# Nanobody design against a WYL domain-containing protein

The target was a WYL domain-containing protein from Streptosporangiaceae.

Target sequence: MPIRTAIAERHRLEFSYKGLPRTVTPWALGITKDGVWRVRAAQVGGFSSSGRAGDDLPKLFDVAGMSGLVLLPEHFEVPLQYRQDDSAFVRLDIQL

Starting nanobody, numbered sequentially rather than by an antibody scheme: QVQLQESGGGLVEAGGSLRLSCLGSGLTFPNIIIGWFRQAPGKEREFVASINWYIGRTNYADSVKGRFTISRDNAKNTVYLQMSSLKPEDTAVYYCAGRDYRNQEVWGQGTQVTVSS

This is the structural model for those sequences.
């Protein structure tokens, strides 16, 4: 599974989401309180529907809404502001 | 700083072809995805196509699949949009876009494409 590998090995991911290409640094994968698989990630490339400055803040992405997932060769460093055990998740699968 | 400049727009008859160019300066840093968008009068801007700078992976909007091809020339720092089988509904201002060092979207000024019947 590319998402789990990208978190474990700190790779960037590319995928399409809501019709737009995204490049992210993934932080955590798990189930949120509504029972949906989600990824917490910071977008570092591509486009978002908002298109505004500050879209590099971490967002929750619905795993079912991702298409064309590709593990990119670029690595990333764990962000200084990162904290484990993101409270959005009721069940964490993997995190940085 | 990253700057993007479109060219190649113009007037073309339906069924015709045009090639748009997006010349980038400052693309020596990892600006991973370069995209084309378009906006017709009175409509929201819409995604057309994108290409990953390094691996060459492409994406297309359903409305242009099979008719448009995006490509990149590394030596010229240029991304191309080859448009074929053009339709009047392809009439729009076409914009090239990417991201800079600060992760901010960078947009060109746009180039007008007009497809007559």
């Amino acid at each position: 599974m590319p998402i789990r590998t990208a978190i474990a090995e700190r790779h960037r991911l590319e995928f399409s989401y809501k019709g737009l290409p995204r490049t992210v640094t993934p932080w955590a994968l798990g189930i949120t309180k509504d029972g949906v698989w989600r990824v917490r990630a910071a977008q570092v490339g591509g486009f978002s529907s908002s298109g505004r400055a500050g879209d590099d803040l971490p967002k929750l992405f619905d795993v079912a809404g991702m298409s064309g997932l590709v593990l990119l060769p670029e690595h990333f460093e764990v962000p200084l502001q990162y904290r484990q055990d993101d409270s959005a998740f009721v069940r964490l699968d993997i995190q940085l | 700083q990253v700057q993007l400049q479109e060219s190649g727009g113009g007037l073309v008859e339906a069924g015709g072809s045009l090639r748009l160019s997006c010349l980038g300066s400052g693309l020596t840093f990892p600006n991973i995805i370069i995209g084309w968008f378009r906006q017709a009068p009175g409509k929201e801007r819409e995604f057309v196509a994108s290409i990953n700078w390094y691996i060459g992976r492409t994406n297309y909007a359903d409305s242009v699949k099979g008719r448009f091809t995006i490509s990149r020339d590394n030596a010229k720092n240029t991304v191309y949009l080859q448009m074929s089988s053009l339709k009047p509904e392809d009439t729009a201002v076409y914009y090239c876009a990417g991201r800079d060092y600060r992760n901010q979207e960078v947009w060109g000024q746009g180039t007008q494409v007009t497809v007559s019947s």

Every structure and outcome below was predicted by computer, and none was measured in the laboratory.

## The three CDR loops

The first design put tyrosine in place of the nanobody's Ile33 and arginine in place of its Asn103, and predicted binding was much weaker. Ile33, in CDR1, had rested against the target's Glu14, Pro21 and Gly46. Asn103, in CDR3, had hydrogen-bonded to the target's Gln43 backbone and touched Val44 and Asp56. The larger side chains may have crowded these sites, but the complex could not be modelled reliably, and neither replacement could be blamed alone.

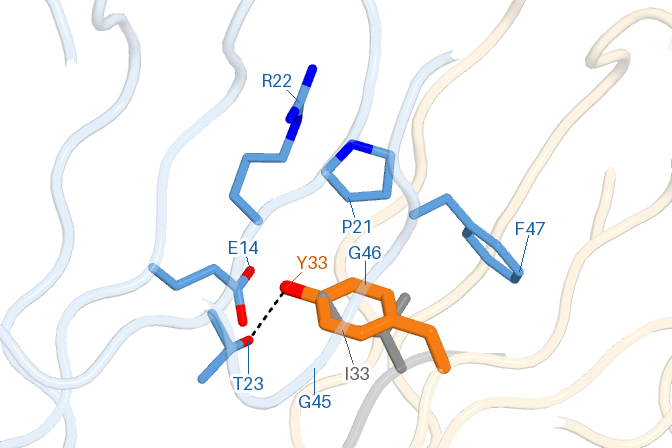
Tyrosine in place of Ile33 near the target's Glu14, Pro21 and Gly46, with the old side chain gray, the new one orange and the target blue. Each close-up shows one of several predicted models, with close polar atoms joined by dashes; the discussion ignores those that don't recur across predictions.

Phenylalanine in place of Tyr54, in CDR2, left predicted binding about the same. Both rings only grazed the target's Glu74, so the hydroxyl group apparently contributed little. The starting nanobody remained the best design so far.

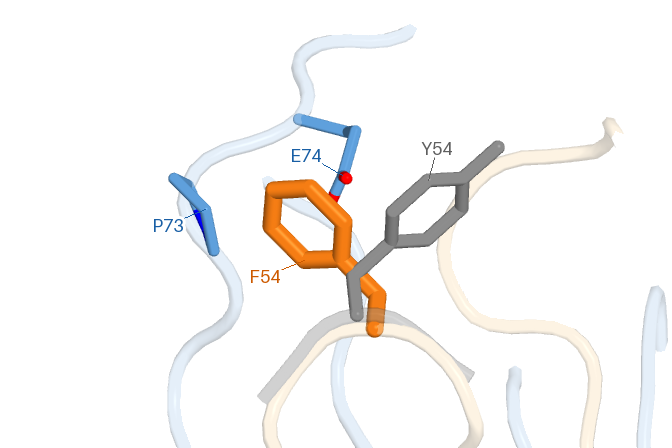
Phenylalanine in place of Tyr54, beside the target's Pro73 and Glu74.

With leucine in place of Ile33, predicted binding was weaker. No dependable arrangement emerged to show what became of the packing against the target's Glu14, Pro21 and Gly46. Leucine matches isoleucine in size but branches farther from the backbone, which suggested that shape mattered here as well as hydrophobicity.

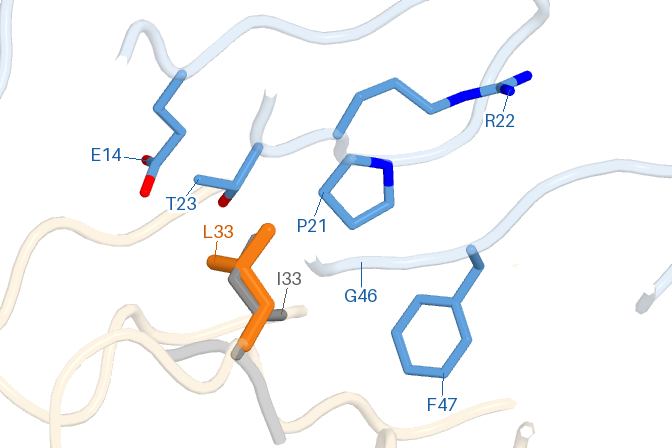
Leucine in place of Ile33, with the target's Glu14, Pro21 and Gly46.

Threonine in place of Arg99, in CDR3, was expected neither to help nor to hurt. It gave up arginine's packing on the target's Gly45 but kept the hydrogen bond to the Gly46 backbone, while the nanobody's Asn103 gained one to the Gly45 backbone. A positive charge therefore seemed dispensable, though the replacement was not retained.

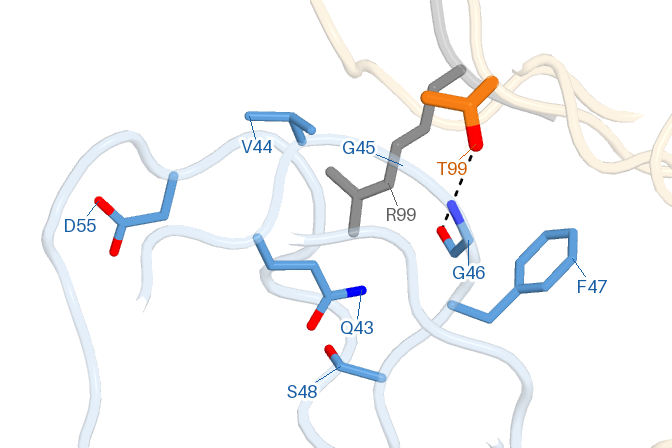
Threonine in place of Arg99, alongside the target's Gly45 and Gly46.

Predicted binding weakened with valine in place of Ile55. This CDR2 isoleucine had only brushed the target's Val70 and Leu72, and the shorter valine gave no trustworthy model of the complex. Such light contacts did not readily explain the loss.

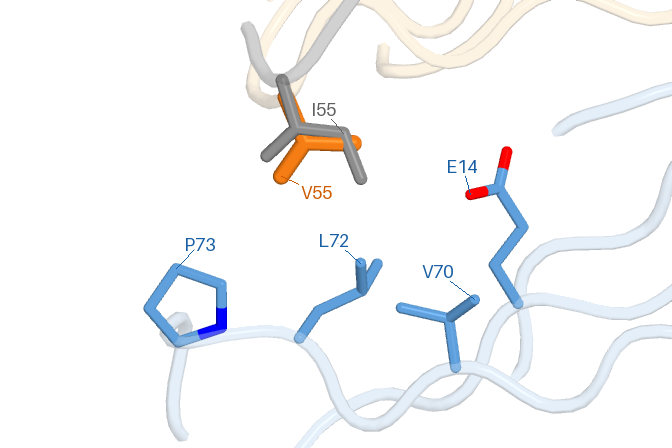
Valine in place of Ile55, near the target's Val70 and Leu72.

## CDR3 and the target's Phe47 loop

Glutamine in place of Glu105 made predicted binding stronger. The glutamate had hardly reached the target's Gly51, whereas glutamine lay against both Phe47 and Gly51 and hydrogen-bonded to the Ser48 backbone. The nanobody's Asn31 also gained contact with the target's Glu74. A neutral amide is easier to bury than a carboxylate and can donate a hydrogen bond, which may have suited this loop. This became the best design so far.

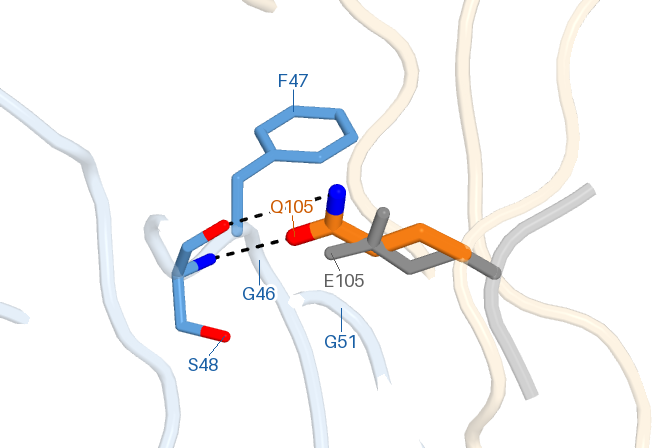
Glutamine in place of Glu105, with the target's Phe47, Ser48 and Gly51.

Added to that design, valine in place of Gly98 was expected to help as well. Both residues only skimmed the target's Phe47, so direct contact did not explain the gain. Elsewhere, the nanobody's Asn31 left the target's Glu74, hydrogen-bonded to Arg12 and settled against Arg12 and Val44, while the nanobody's Asn103 lost its own contact with Val44. Valine restricts the backbone far more than glycine and may have steadied CDR3. The best design so far now carried Val98 and Gln105.

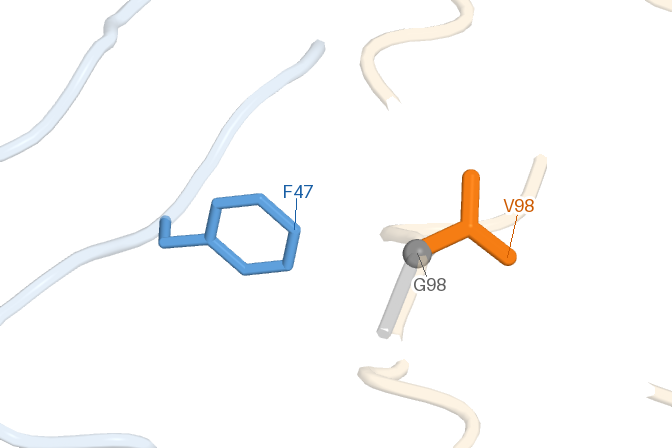
Valine in place of Gly98, next to the target's Phe47.

## CDR1 and the target's Arg12

Arginine in place of Asn31 was expected to hurt considerably. Asparagine had hydrogen-bonded to the target's Arg12 and nestled against Arg12, Thr23 and Val44. Arginine exchanged all of this for a salt bridge with the target's Glu74. A long, positive side chain probably fitted poorly beside Arg12, and the new salt bridge did not compensate.

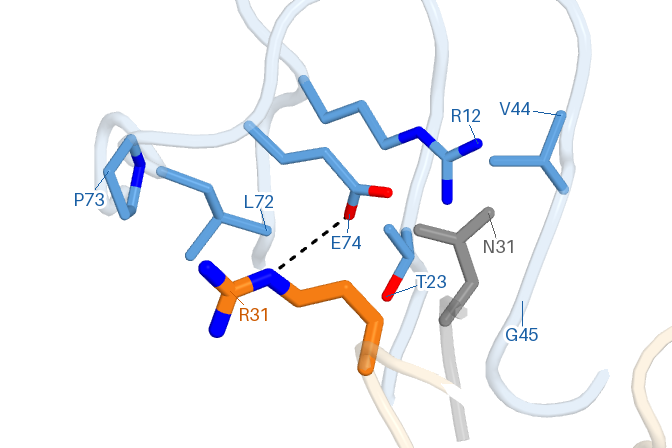
Arginine in place of Asn31, with the target's Arg12, Thr23, Val44 and Glu74.

Glycine in place of Pro30 gave weaker predicted binding. Proline had lightly touched the target's Arg12, and glycine was just as lightly in touch with Glu74. More tellingly, the nanobody's neighboring Asn31 lost its packing on the target's Thr23 and Val44. The rigid proline may have held CDR1 in position.

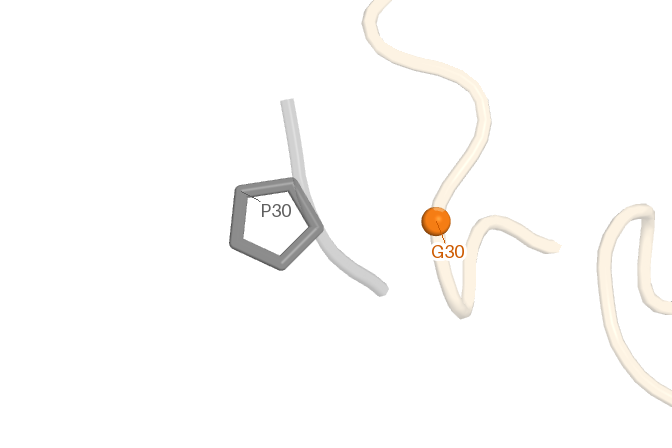
Glycine in place of Pro30, with the old binder laid onto the new pose and no target residue close enough to draw.

The next design combined aspartate in place of Asn31 with histidine in place of Arg57, and predicted binding was essentially unchanged. Asp31 kept the packing and formed a salt bridge with the target's Arg12, but sat near the like-charged Glu74. In CDR2, Arg57 had made a salt bridge with the target's Glu14 and a hydrogen bond to the Gly68 backbone; histidine instead hydrogen-bonded to Glu14 and leaned on Val70.

The nanobody's Ile55 also gained packing on the target's Leu72, while its Asn59 and Asn103 lost hydrogen bonds to the target's Ser16 and Gln43 backbone, respectively. Gains and losses may have cancelled, and neither replacement was carried forward.

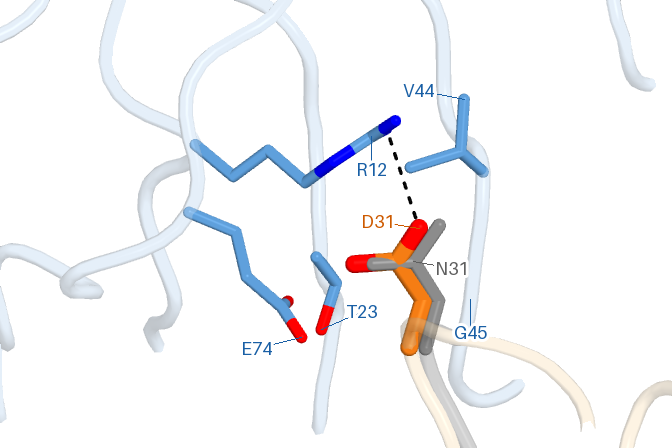
Aspartate in place of Asn31, with the target's Arg12, Thr23, Val44 and Glu74.

## CDR2 and the target's strands

Predicted binding was far weaker with aspartate in place of Arg57. The salt bridge to the target's Glu14 and the hydrogen bond to its Gly68 backbone disappeared, leaving two negative charges close together. Since histidine had been tolerated in the preceding pair, repulsion from Glu14 seemed a likelier cause than the loss of arginine alone.

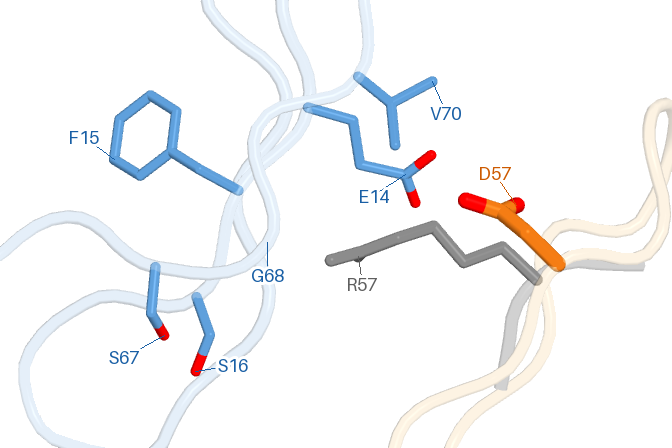
Aspartate in place of Arg57, facing the target's Glu14, Gly68 and Val70.

Aspartate in place of Ser50 was also expected to hurt badly. The serine had made only glancing contact with the target's Pro21, and with aspartate the position of the nanobody became uncertain. A larger, charged group may have been hard to accommodate beside that nonpolar ring.

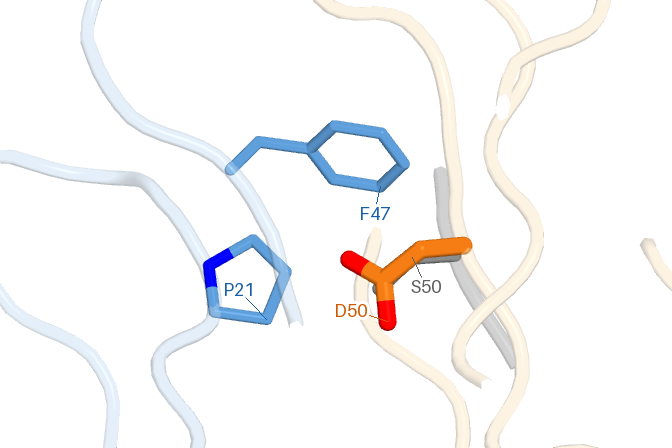
Aspartate in place of Ser50, near the target's Pro21 and Phe47.

## The target's Arg12, Glu14 and Gly46

With lysine in place of Asn31, predicted binding became much weaker. Lysine lost asparagine's contacts with the target's Arg12, Thr23 and Val44 and scarcely reached Glu74. The nanobody's Arg57 also stopped packing on the target's Glu14. Like arginine at position 31, lysine was probably too long, too positive or both.

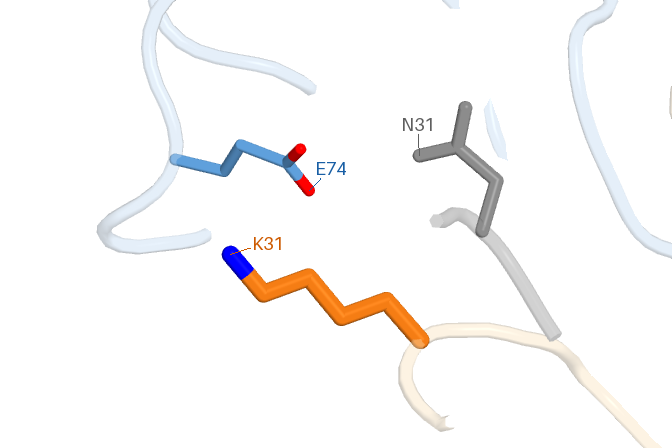
Lysine in place of Asn31, with the target's Glu74 and the old binder laid onto the new pose.

Pairing asparagine in place of Thr28 with histidine in place of Arg57 made little difference to predicted binding. Position 28, in CDR1, had no lasting contact with the target in either form. His57 again hydrogen-bonded to the target's Glu14 and rested on Val70, and the nanobody's Asn59 and Asn103 again lost their bonds to the target's Ser16 and Gln43. Histidine looked like a roughly even trade, and the best design so far stayed unchanged.

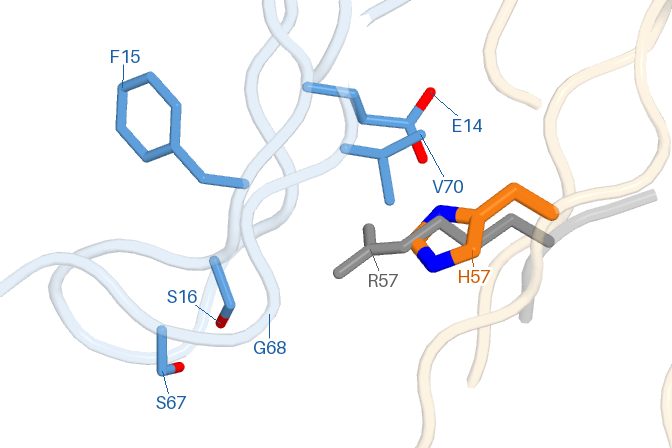
Histidine in place of Arg57, with the target's Glu14, Ser16, Gly68 and Val70.

Glutamine in place of Arg99 was expected to hurt. In the best design so far, arginine lay on the target's Gly45 and hydrogen-bonded to the Gly46 backbone and Ser48. Glutamine only brushed Gly46, Phe47 and Arg52, and the nanobody's Asn103 and Gln105 lost their hydrogen bonds to the target's backbone. Threonine, tolerated in the starting nanobody, had kept the Gly46 bond, so these bonds probably mattered more than charge.

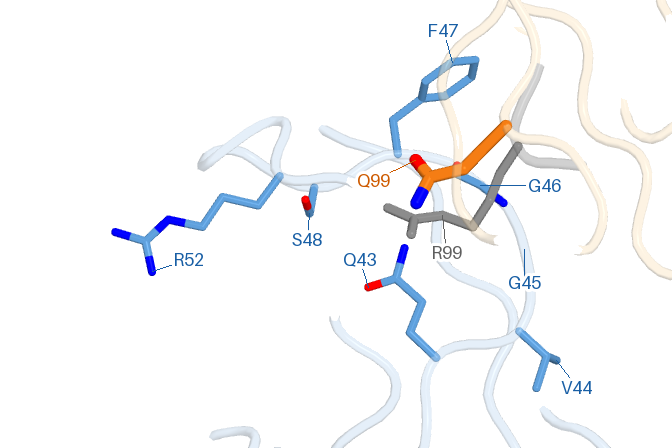
Glutamine in place of Arg99, with the target's Gly45, Gly46, Ser48 and Arg52.

Serine in place of Asn31, together with histidine in place of Arg57, strengthened predicted binding. Ser31 kept the hydrogen bond to the target's Arg12 and the packing on Arg12 and Thr23, giving up Val44. His57 once more engaged the target's Glu14 and Val70. The earlier pairs containing histidine had brought no gain, which pointed toward the small, neutral serine, though it was never tried alone. Both replacements were kept.

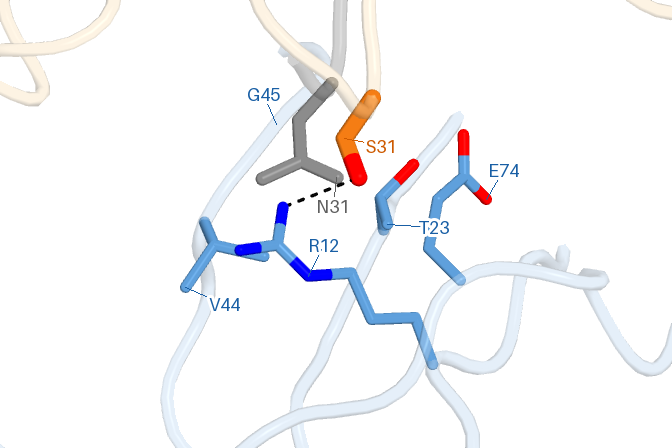
Serine in place of Asn31, with the target's Arg12, Thr23 and Val44.

## The whole interface

The best design overall carried Ser31, His57, Val98 and Gln105. Its interface was modelled with confidence, and its predicted binding was much stronger than that of the starting nanobody.

Final sequence: QVQLQESGGGLVEAGGSLRLSCLGSGLTFPSIIIGWFRQAPGKEREFVASINWYIGHTNYADSVKGRFTISRDNAKNTVYLQMSSLKPEDTAVYYCAVRDYRNQQVWGQGTQVTVSS

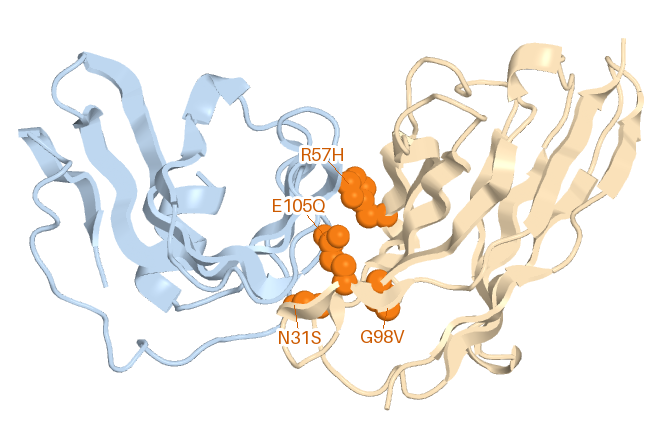
The final complex, with the target pale blue, the nanobody pale orange and the side chains that differ from the start shown as orange spheres.

The predictions favored a nonpolar core, with the nanobody's Ile33, Phe37, Phe47 and Ala97 covering the target's Leu20, Pro21, Gly46 and Phe47. Around it, they favored a small, neutral hydrogen-bonding residue at position 31 for the target's Arg12, supported by the nanobody's Pro30. Donors at positions 52 and 57 suited the target's Glu14.

In CDR3, the predictions favored valine at 98, a residue at 99 that bonded to the target's Gly46 backbone, and neutral glutamine at 105 beside the target's Gly51. The nanobody's Asn103 and Gln104 completed this edge against the target's Asp55, Asp56 and Ala53.

They disfavored long, positive side chains at 31, aspartate at 50 or 57, glycine at 30 and glutamine at 99. Even the conservative changes from isoleucine to leucine at 33 and to valine at 55 were expected to hurt.